# Two binder helices against a DinB family protein

The target is a DinB family protein from Cytophagia, possibly one domain of a longer chain.

Target sequence: MTKAELQQQLHIHHKAFNESINLLNEADFTHSKNGKWNAGQHLDHLIRSTEPVFVAMKLPAIVIRFLFGKANRPSVQYEALVVRYTEKLKAGGKASGRYIPGTVSFSERSLLVERFTNIVQKLANQLNKFSEQDLDKFILPHPLLGKLTYREMIYFTIYHVQHHHKLLN

Starting binder, a 70-residue minibinder: DDEEKFMRAVLKAIVKYLFKNSHDDDDDDDEDDDDDDDDEDEEEEIEDAVDLLLDMWLISKNQGPDAFDQ

A model of the two together, with the target as the first chain:
């Protein structure tokens, strides 16, 4: 995907998730089946997962290169990243540490949706500062997938919201 | 441990510098600053960003090669 396609896909899929969250009544927002996450926890987890990507990509590329180095391979395709993530989940990969959601009340829904919308908009806007080559040059660590290029991390962000969107039901 | 404390200090310095210098005045103005009375909130925002970046650095340090190296 090009930079413009990444921005479009970020917008489309996060808007769809947020609209689904906003349609849930309080019972469905807070309902937990068999100890699984409720809708509020999926939203909180997505915020916790996306915010570090935005914060890191906000920094100058030279700082990120100092912290994490640079890519030693080309970016993989979106579909290949999705397959790899799915394989990690099947192998028992799960959220850990700061990525585990807290308790989320229905009264927090509006604030969290606004926060998630703002983070994703800012992340998408950050892509304007990078060339297509930069997206394949700079890397960030992913707790399950290892070191990903900026492009691959955005691929993950685009798919991750869709993955959790399917889990709302 | 000492390496982690050192990196936290480095990250804090970077973040403080960048947050202070990344105010572009896109808008301008001298709107009256109604109150930037939130020095605690700004410091908390800096510390939150440092915590996020430090966590990422620790993940990177403890991981092996790139994501599709196996």
């Amino acid at each position: 995907m090009t930079k413009a396609e990444l921005q479009q896909q970020l917008h489309i899929h996060h808007k769809a998730f947020n609209e689904s969250i906003n349609l849930l009544n309080e019972a469905d927002f807070t309902h937990s089946k068999n100890g699984k996450w409720n809708a509020g926890q999926h939203l909180d987890h997505l915020i916790r997962s996306t915010e570090p990507v935005f914060v890191a990509m906000k920094l100058p590329a030279i700082v990120i290169r100092f912290l994490f180095g640079k890519a030693n391979r080309p970016s993989v395709q979106y579909e290949a990243l999705v397959v790899r993530y799915t394989e990690k989940l099947k192998a028992g990969g799960k959220a850990s540490g700061r990525y585990i959601p807290g308790t989320v009340s229905f009264s927090e829904r509006s604030l969290l949706v606004e926060r998630f919308t703002n983070i994703v908009q800012k992340l998408a806007n950050q892509l304007n500062k990078f060339s297509e080559q930069d997206l394949d040059k700079f890397i960030l660590p992913h707790p399950l997938l290892g070191k990903l290029t900026y492009r691959e991390m955005i691929y993950f962000t685009i798919y991750h919201v869709q993955h959790h969107h399917k889990l709302l039901n | 441990d000492d390496e982690e404390k050192f990196m936290r200090a480095v990250l804090k310095a970077i973040v403080k510098y960048l947050f202070k210098n990344s105010h572009d005045d896109d808008d301008d103005d001298d709107e009256d600053d109604d109150d930037d009375d939130d020095d605690e909130d700004e410091e908390e925002e800096i510390e939150d960003a440092v915590d996020l970046l430090l966590d990422m650095w620790l993940i990177s340090k403890n991981q092996g090669p790139d994501a599709f190296d196996q």

Both the structures and the binding effects described here come from computation; nothing was measured in the laboratory.

## Helix 2 beside E51

Trial 1 made the mutation D48H on the binder's helix 2. The interaction between the target and the D48H variant was predicted to benefit, and this variant became the template. D48 had held no steady contact with the target. H48 packed against the target's E51 and hydrogen-bonded to it. A likely reason is charge: an acidic side chain near E51 would tend to be repelled, while histidine is not negative and can pair with it.

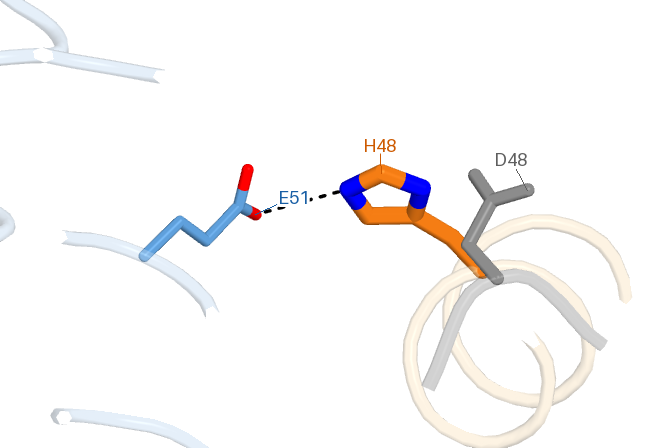
Close-up of D48H, with the old side chain in gray, the new one in orange and the target's E51 in blue. The close-ups each come from a single predicted structure, whose polar contacts are dashed; a bond that most other predictions lack is treated as absent in the text.

## Both helices, from L59 to K147

Trial 2 combined L18M on helix 1 with S60H on helix 2. Modeling suggested that, upon L18M + S60H, the binder roughly retained its affinity for the target, so the template stayed. M18 kept L18's contacts with the target's L59 and P60. S60 had touched the target's F68 and P141 and hydrogen-bonded to K147; H60 packed against all three but lost the hydrogen bond. G64's backbone hydrogen bond to K147 also went, while I59 gained contact with Y99. These small exchanges may have offset one another.

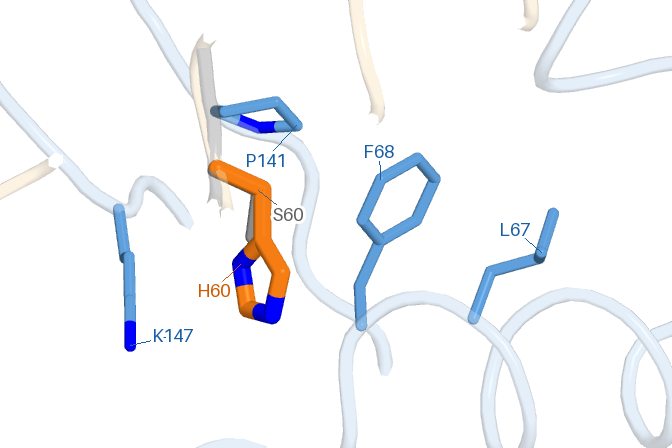
Close-up of S60H, with the target's L67, F68, P141 and K147 drawn.

Trial 3 paired L52I with Q63L, both on helix 2. Predicted binding to the target after L52I + Q63L was tentatively unchanged, and the template was kept. L52 had lain against the target's E51, P52 and R98; I52 kept the first two and exchanged R98 for V55. Q63 had hydrogen-bonded through its side chain to the backbone of H142 and packed on G146. L63 gave up that bond but covered P141, G146 and K147. Added nonpolar contact perhaps paid for the lost polar one.

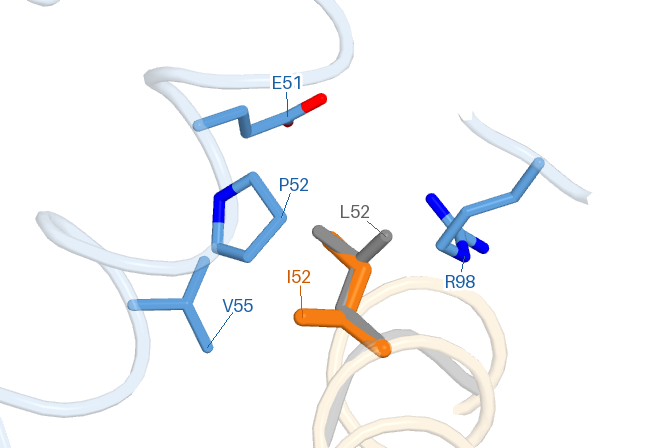
Close-up of L52I, with the target's E51, P52, V55 and R98 drawn.

Trial 4 put methionine at the same two positions, L52M + Q63M. For this variant, predicted affinity relative to the template stayed about level, and nothing was carried forward. M52 held all of L52's contacts and added the target's V55. M63, like leucine before it, replaced the hydrogen bond to H142 with packing on P141, G146 and K147. G64's backbone hydrogen bond to K147 disappeared. Methionine is close to leucine in size and greasiness, which probably explains the easy fit at position 52.

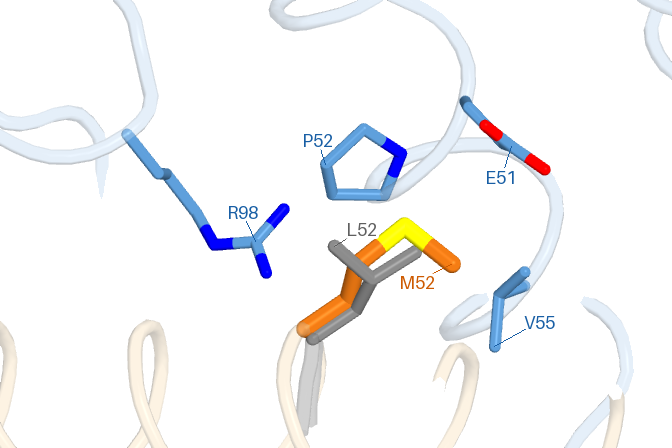
Close-up of L52M, with the target's E51, P52, V55 and R98 drawn.

Trial 5 tested S60N alone on helix 2. The interaction between the target and the S60N variant was predicted to be essentially unaffected, leaving the template in place. N60 reproduced what S60 had done: contact with the target's F68 and P141, plus a hydrogen bond to K147. Both side chains are small and polar, so a near-neutral result is plausible.

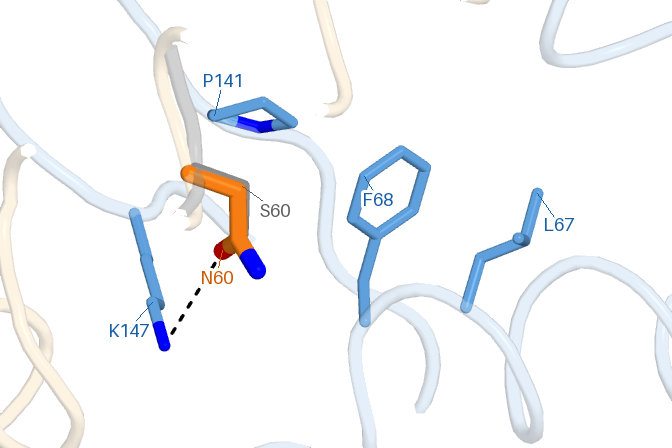
Close-up of S60N, with the target's L67, F68, P141 and K147 drawn.

## Helix 1 near L67 and the loop at R73

Trial 6 joined M7K on helix 1 to F68N in the loop after helix 2. Modeling suggested that, upon M7K + F68N, the binder lost a great deal of affinity for the target, and the template stood. M7 had rested on the target's L67, whereas K7 found no steady partner. The binder's F68 had covered the target's R73, I139, K147 and L148; N68 kept only R73, with a hydrogen bond. Two nonpolar side chains became polar ones, a likely cause of the drop, but the trial cannot divide the blame.

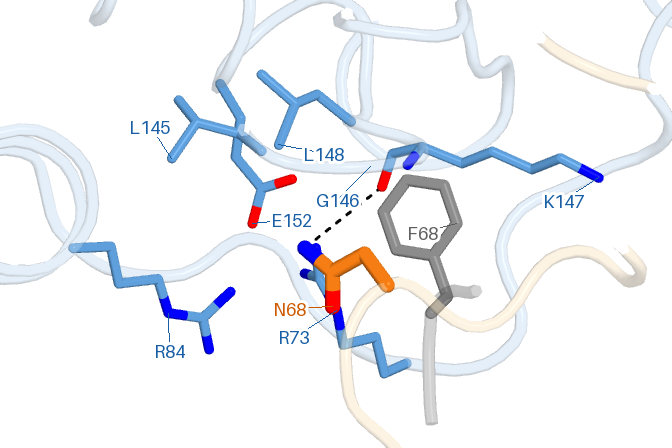
Close-up of F68N, with the target's R73, R84, L145, G146, K147, L148 and E152 drawn.

Trial 7 introduced S22E on helix 1. Predicted binding to the target after S22E was tentatively unchanged, and the template remained. S22 had made no steady contact, while E22 formed a salt bridge with the target's K58. The contacts alone do not explain why this new charge pair brought no visible advantage.

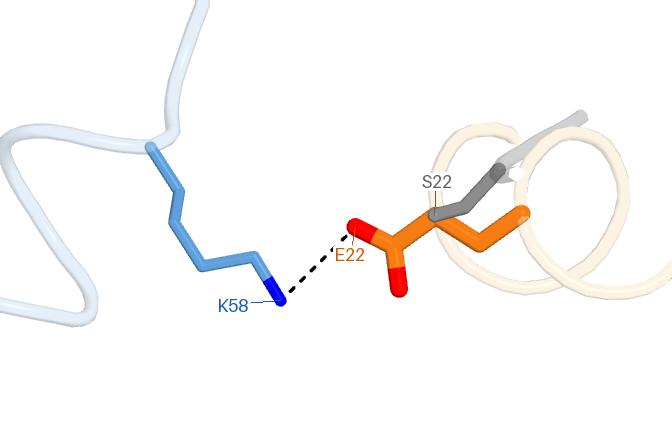
Close-up of S22E, with the target's K58 drawn.

Trial 8 combined L11T on helix 1 with L52H on helix 2. For the L11T + L52H variant, predicted affinity relative to the template fell steeply, and the template was retained. L11 had packed on the target's L67; T11 only grazed it. H52 kept P52, gained V55 and hydrogen-bonded to R98, but left E51. Nearby, L18 lost the target's L59 and L53 lost V55, although E45 formed a salt bridge with K58. Less nonpolar packing could account for the fall, without showing which mutation mattered more.

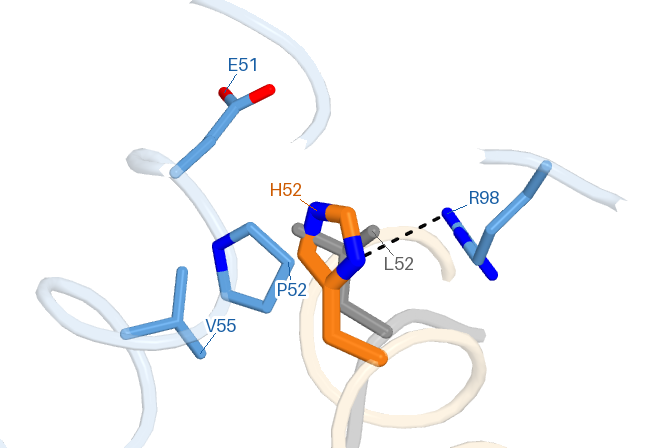
Close-up of L52H, with the target's E51, P52, V55 and R98 drawn.

Trial 9 paired L11S on helix 1 with F68M in the loop. The interaction between the target and the L11S + F68M variant was predicted to suffer badly, so the template did not change. S11 lost the contact with the target's L67 altogether. M68 still packed broadly, on A71, N72, R73, I139 and K147. The contacts cast more suspicion on the small, polar serine than on methionine, though the two were not tested apart.

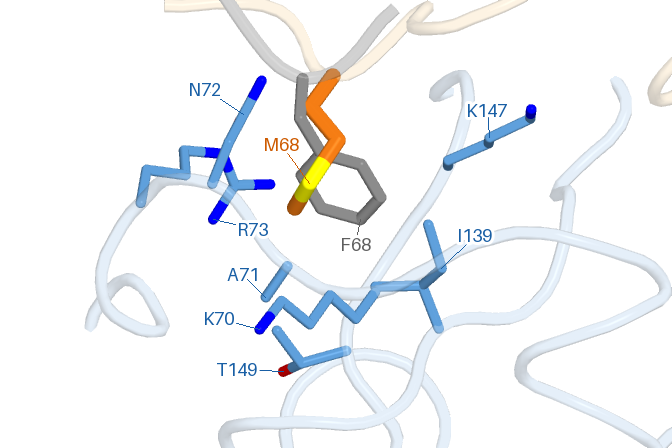
Close-up of F68M, with the target's K70, A71, N72, R73, I139, K147 and T149 drawn.

Trial 10 combined L52M on helix 2 with F68I in the loop. Modeling suggested that, upon L52M + F68I, the binder roughly retained its affinity for the target; the template stayed. M52 kept the target's E51 and P52 and took V55 in place of R98. I68 held on to R73 but lost I139, K147 and L148. Both replacements were nonpolar, which may be why the pair was tolerated despite the thinner loop contact.

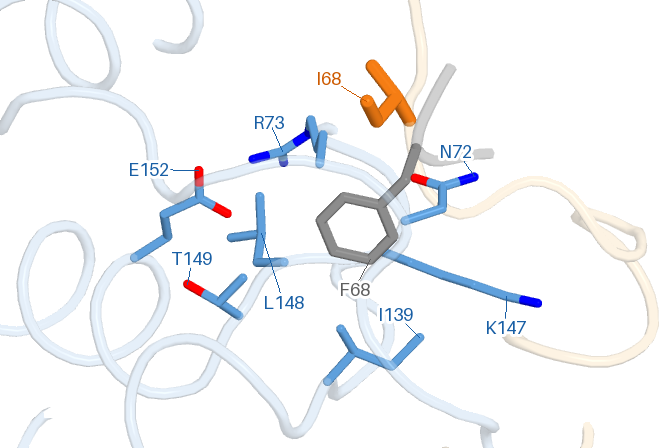
Close-up of F68I, with the target's N72, R73, I139, K147, L148, T149 and E152 drawn.

## Helix 1 over V63

Trial 11 joined I14H on helix 1 to L52V on helix 2. Predicted binding to the target after I14H + L52V was tentatively much reduced, and the template was kept. H14 still packed on the target's V63, as I14 had. V52 kept P52 and gained V55 but lost E51 and R98. A polar ring against a valine is a plausible weakness, as is the smaller side chain at position 52; the trial does not separate them.

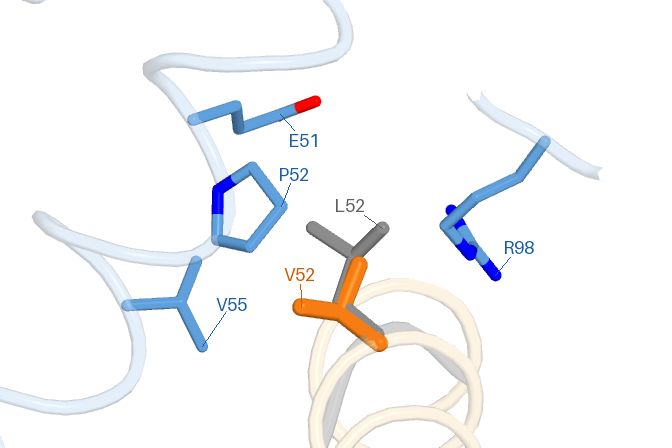
Close-up of L52V, with the target's E51, P52, V55 and R98 drawn.

Trial 12 tested I14V alone. For the I14V variant, predicted affinity relative to the template stayed about level, so the template was unchanged. I14 had packed on the target's V63, while the shorter V14 made only marginal contact with V63 and L59. Valine keeps the position nonpolar, which may have been enough.

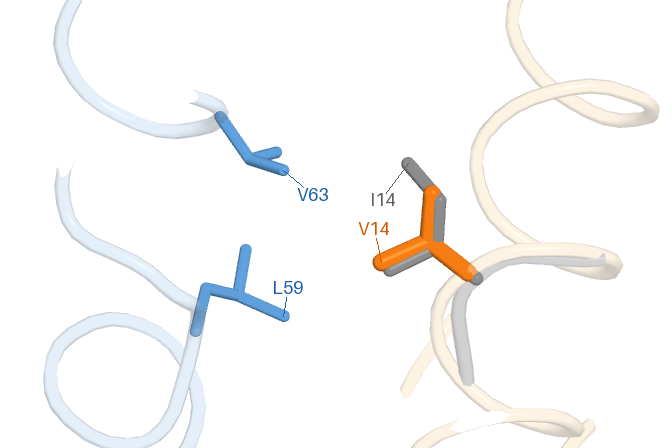
Close-up of I14V, with the target's L59 and V63 drawn.

## Helix 1 at F66, helix 2 at K58

Trial 13 combined V10F on helix 1 with A49E on helix 2. The interaction between the target and the V10F + A49E variant was predicted to benefit, and both mutations entered the template alongside H48. V10 had made no steady contact; F10 packed on the target's F66. A49 had only brushed V55, whereas E49 packed on it and formed a salt bridge with K58. Aromatic contact and opposite charges are both reasonable explanations, but neither mutation was isolated. E45 now sat near the like-charged E51, a possible small cost.

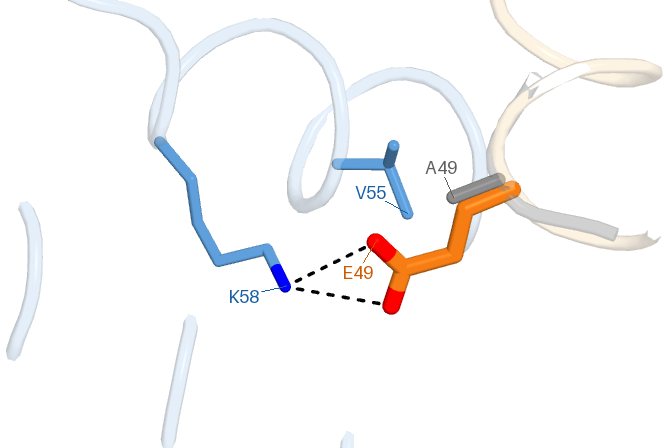
Close-up of A49E, with the target's V55 and K58 drawn.

## Helix 2 between P52 and R98

Trial 14 made L52N on this new template. Modeling suggested that, upon L52N, the binder lost affinity for the target, and the template stayed. L52 had packed on the target's E51, P52 and R98. N52 touched only P52 and hydrogen-bonded to R98. The polar amide probably could not replace leucine's nonpolar packing, even with the new bond and with E45 no longer close to E51.

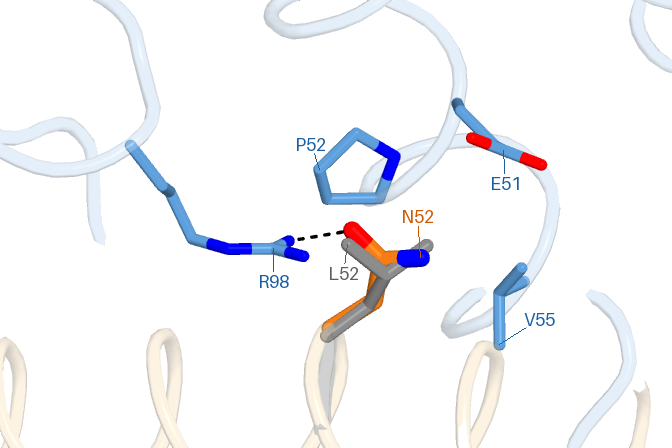
Close-up of L52N, with the target's E51, P52, V55 and R98 drawn.

## From P141 to the R73 loop

Trial 15 joined S60N to Q63L on helix 2. Predicted binding to the target after S60N + Q63L was tentatively unchanged, and the template held. N60 kept the target's F68 and P141 but not the hydrogen bond to K147. L63 again exchanged the bond to H142's backbone for packing on P141, G146 and K147. M56 gained F68 and I59 gained P141, while L11 lost L67. Gains and losses may have balanced.

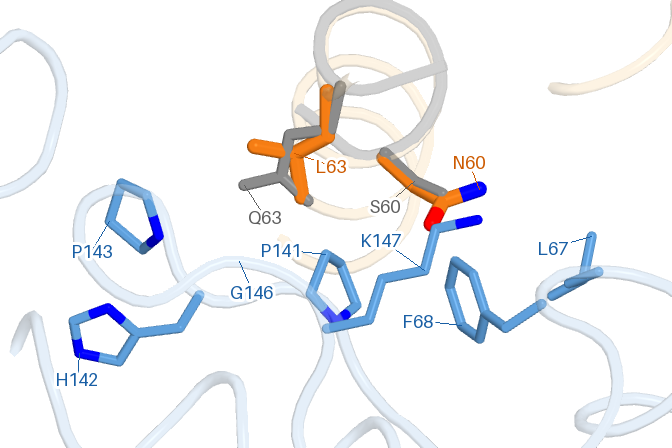
Close-up of S60N and Q63L, with the target's L67, F68, P141, H142, P143, G146 and K147 drawn.

Trial 16 tested L18I on helix 1. For the L18I variant, predicted affinity relative to the template stayed about level, and the template was kept. I18 packed on the target's L59 just as L18 had, a natural result for two side chains of equal size and similar greasiness.

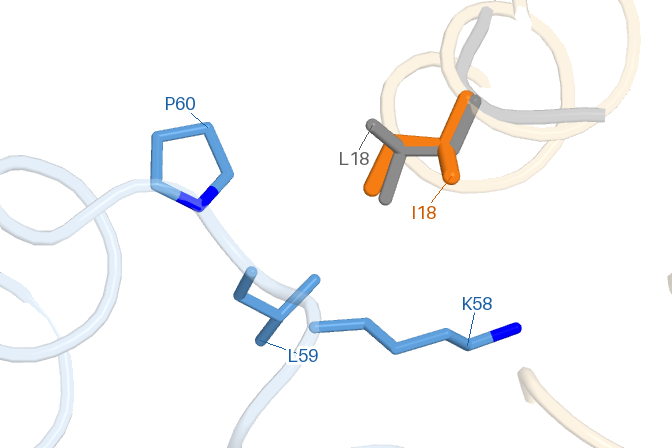
Close-up of L18I, with the target's K58, L59 and P60 drawn.

Trial 17 made D55N on helix 2. The interaction between the target and the D55N variant was predicted to be essentially unaffected, so the template remained. N55 still packed on the target's R98 and added a hydrogen bond to Y99. That bond may have compensated for losing a negative charge beside an arginine.

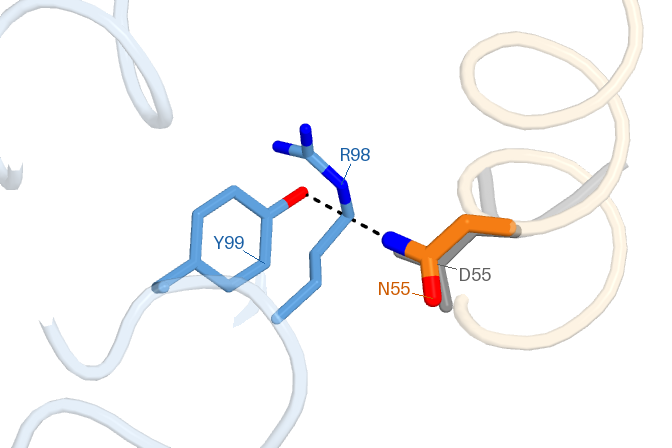
Close-up of D55N, with the target's R98 and Y99 drawn.

Trial 18 returned to S60N alone, now with F10, H48 and E49 present. Modeling suggested that, upon S60N, the binder roughly retained its affinity for the target, and the template stood. N60 kept F68 and P141 but lost the hydrogen bond to K147. M56 gained F68, while L11 lost L67 and Q63 lost G146. The contacts do not explain why these losses cost so little.

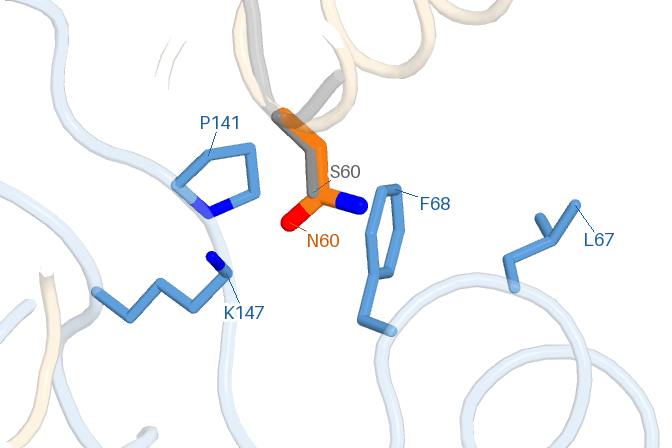
Close-up of S60N, with the target's L67, F68, P141 and K147 drawn.

Trial 19 tested F68I alone in the loop. Predicted binding to the target after F68I was tentatively unchanged, and the template was retained. The binder's F68 had packed on the target's R73 and L148; I68 met A71, R73, I139 and K147 instead, and Q70's backbone hydrogen-bonded to R84. A nonpolar side chain seems sufficient here, aromatic or not.

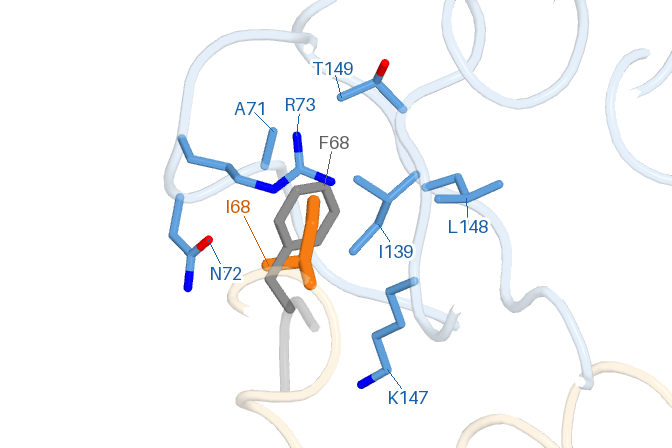
Close-up of F68I, with the target's A71, N72, R73, I139, K147, L148 and T149 drawn.

## The assembled interface

The best design overall carried V10F, D48H and A49E, and its predicted affinity was far above that of the starting binder. In its model, H48 hydrogen-bonded to the target's E51 and R115, F10 met F66, and E49 paired with K58.

Final binder sequence: DDEEKFMRAFLKAIVKYLFKNSHDDDDDDDEDDDDDDDDEDEEEEIEHEVDLLLDMWLISKNQGPDAFDQ

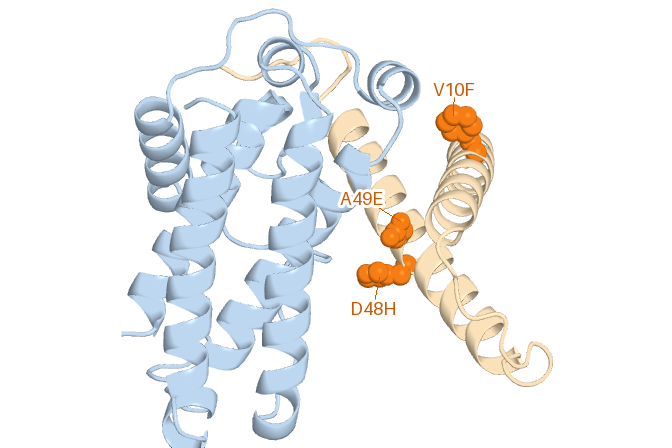
The whole final complex, with the target in pale blue, the binder in pale orange and the side chains that differ from the start as orange spheres.

## What this target wants from a binder

The predictions favor a nonpolar helix 1 facing the target's L59, V63, F66 and L67. Position 18 accepted leucine, isoleucine or, in a pair, methionine, and position 14 accepted valine. Polar replacements at 7, 11 and 14 appeared only in pairs that fell steeply, so they are best avoided, with that doubt attached. Phenylalanine at 10 is promising but was tested only alongside A49E.

On helix 2, position 52 favors a sizeable nonpolar side chain: leucine and methionine served well, isoleucine was tolerated in a pair, and asparagine alone was worse. Histidine at 48 has the clearest support, beside the acidic E51. Glutamate at 49 suits K58, though its own contribution is unproven, and the neutral result for S22E warns that a salt bridge does not guarantee a gain.

Positions 55, 60 and 63 look forgiving, since several changes in polarity or hydrogen bonding there left predicted affinity about level. In the loop, position 68 favors a nonpolar side chain such as phenylalanine or isoleucine; asparagine is a doubtful choice, having been tried only with M7K.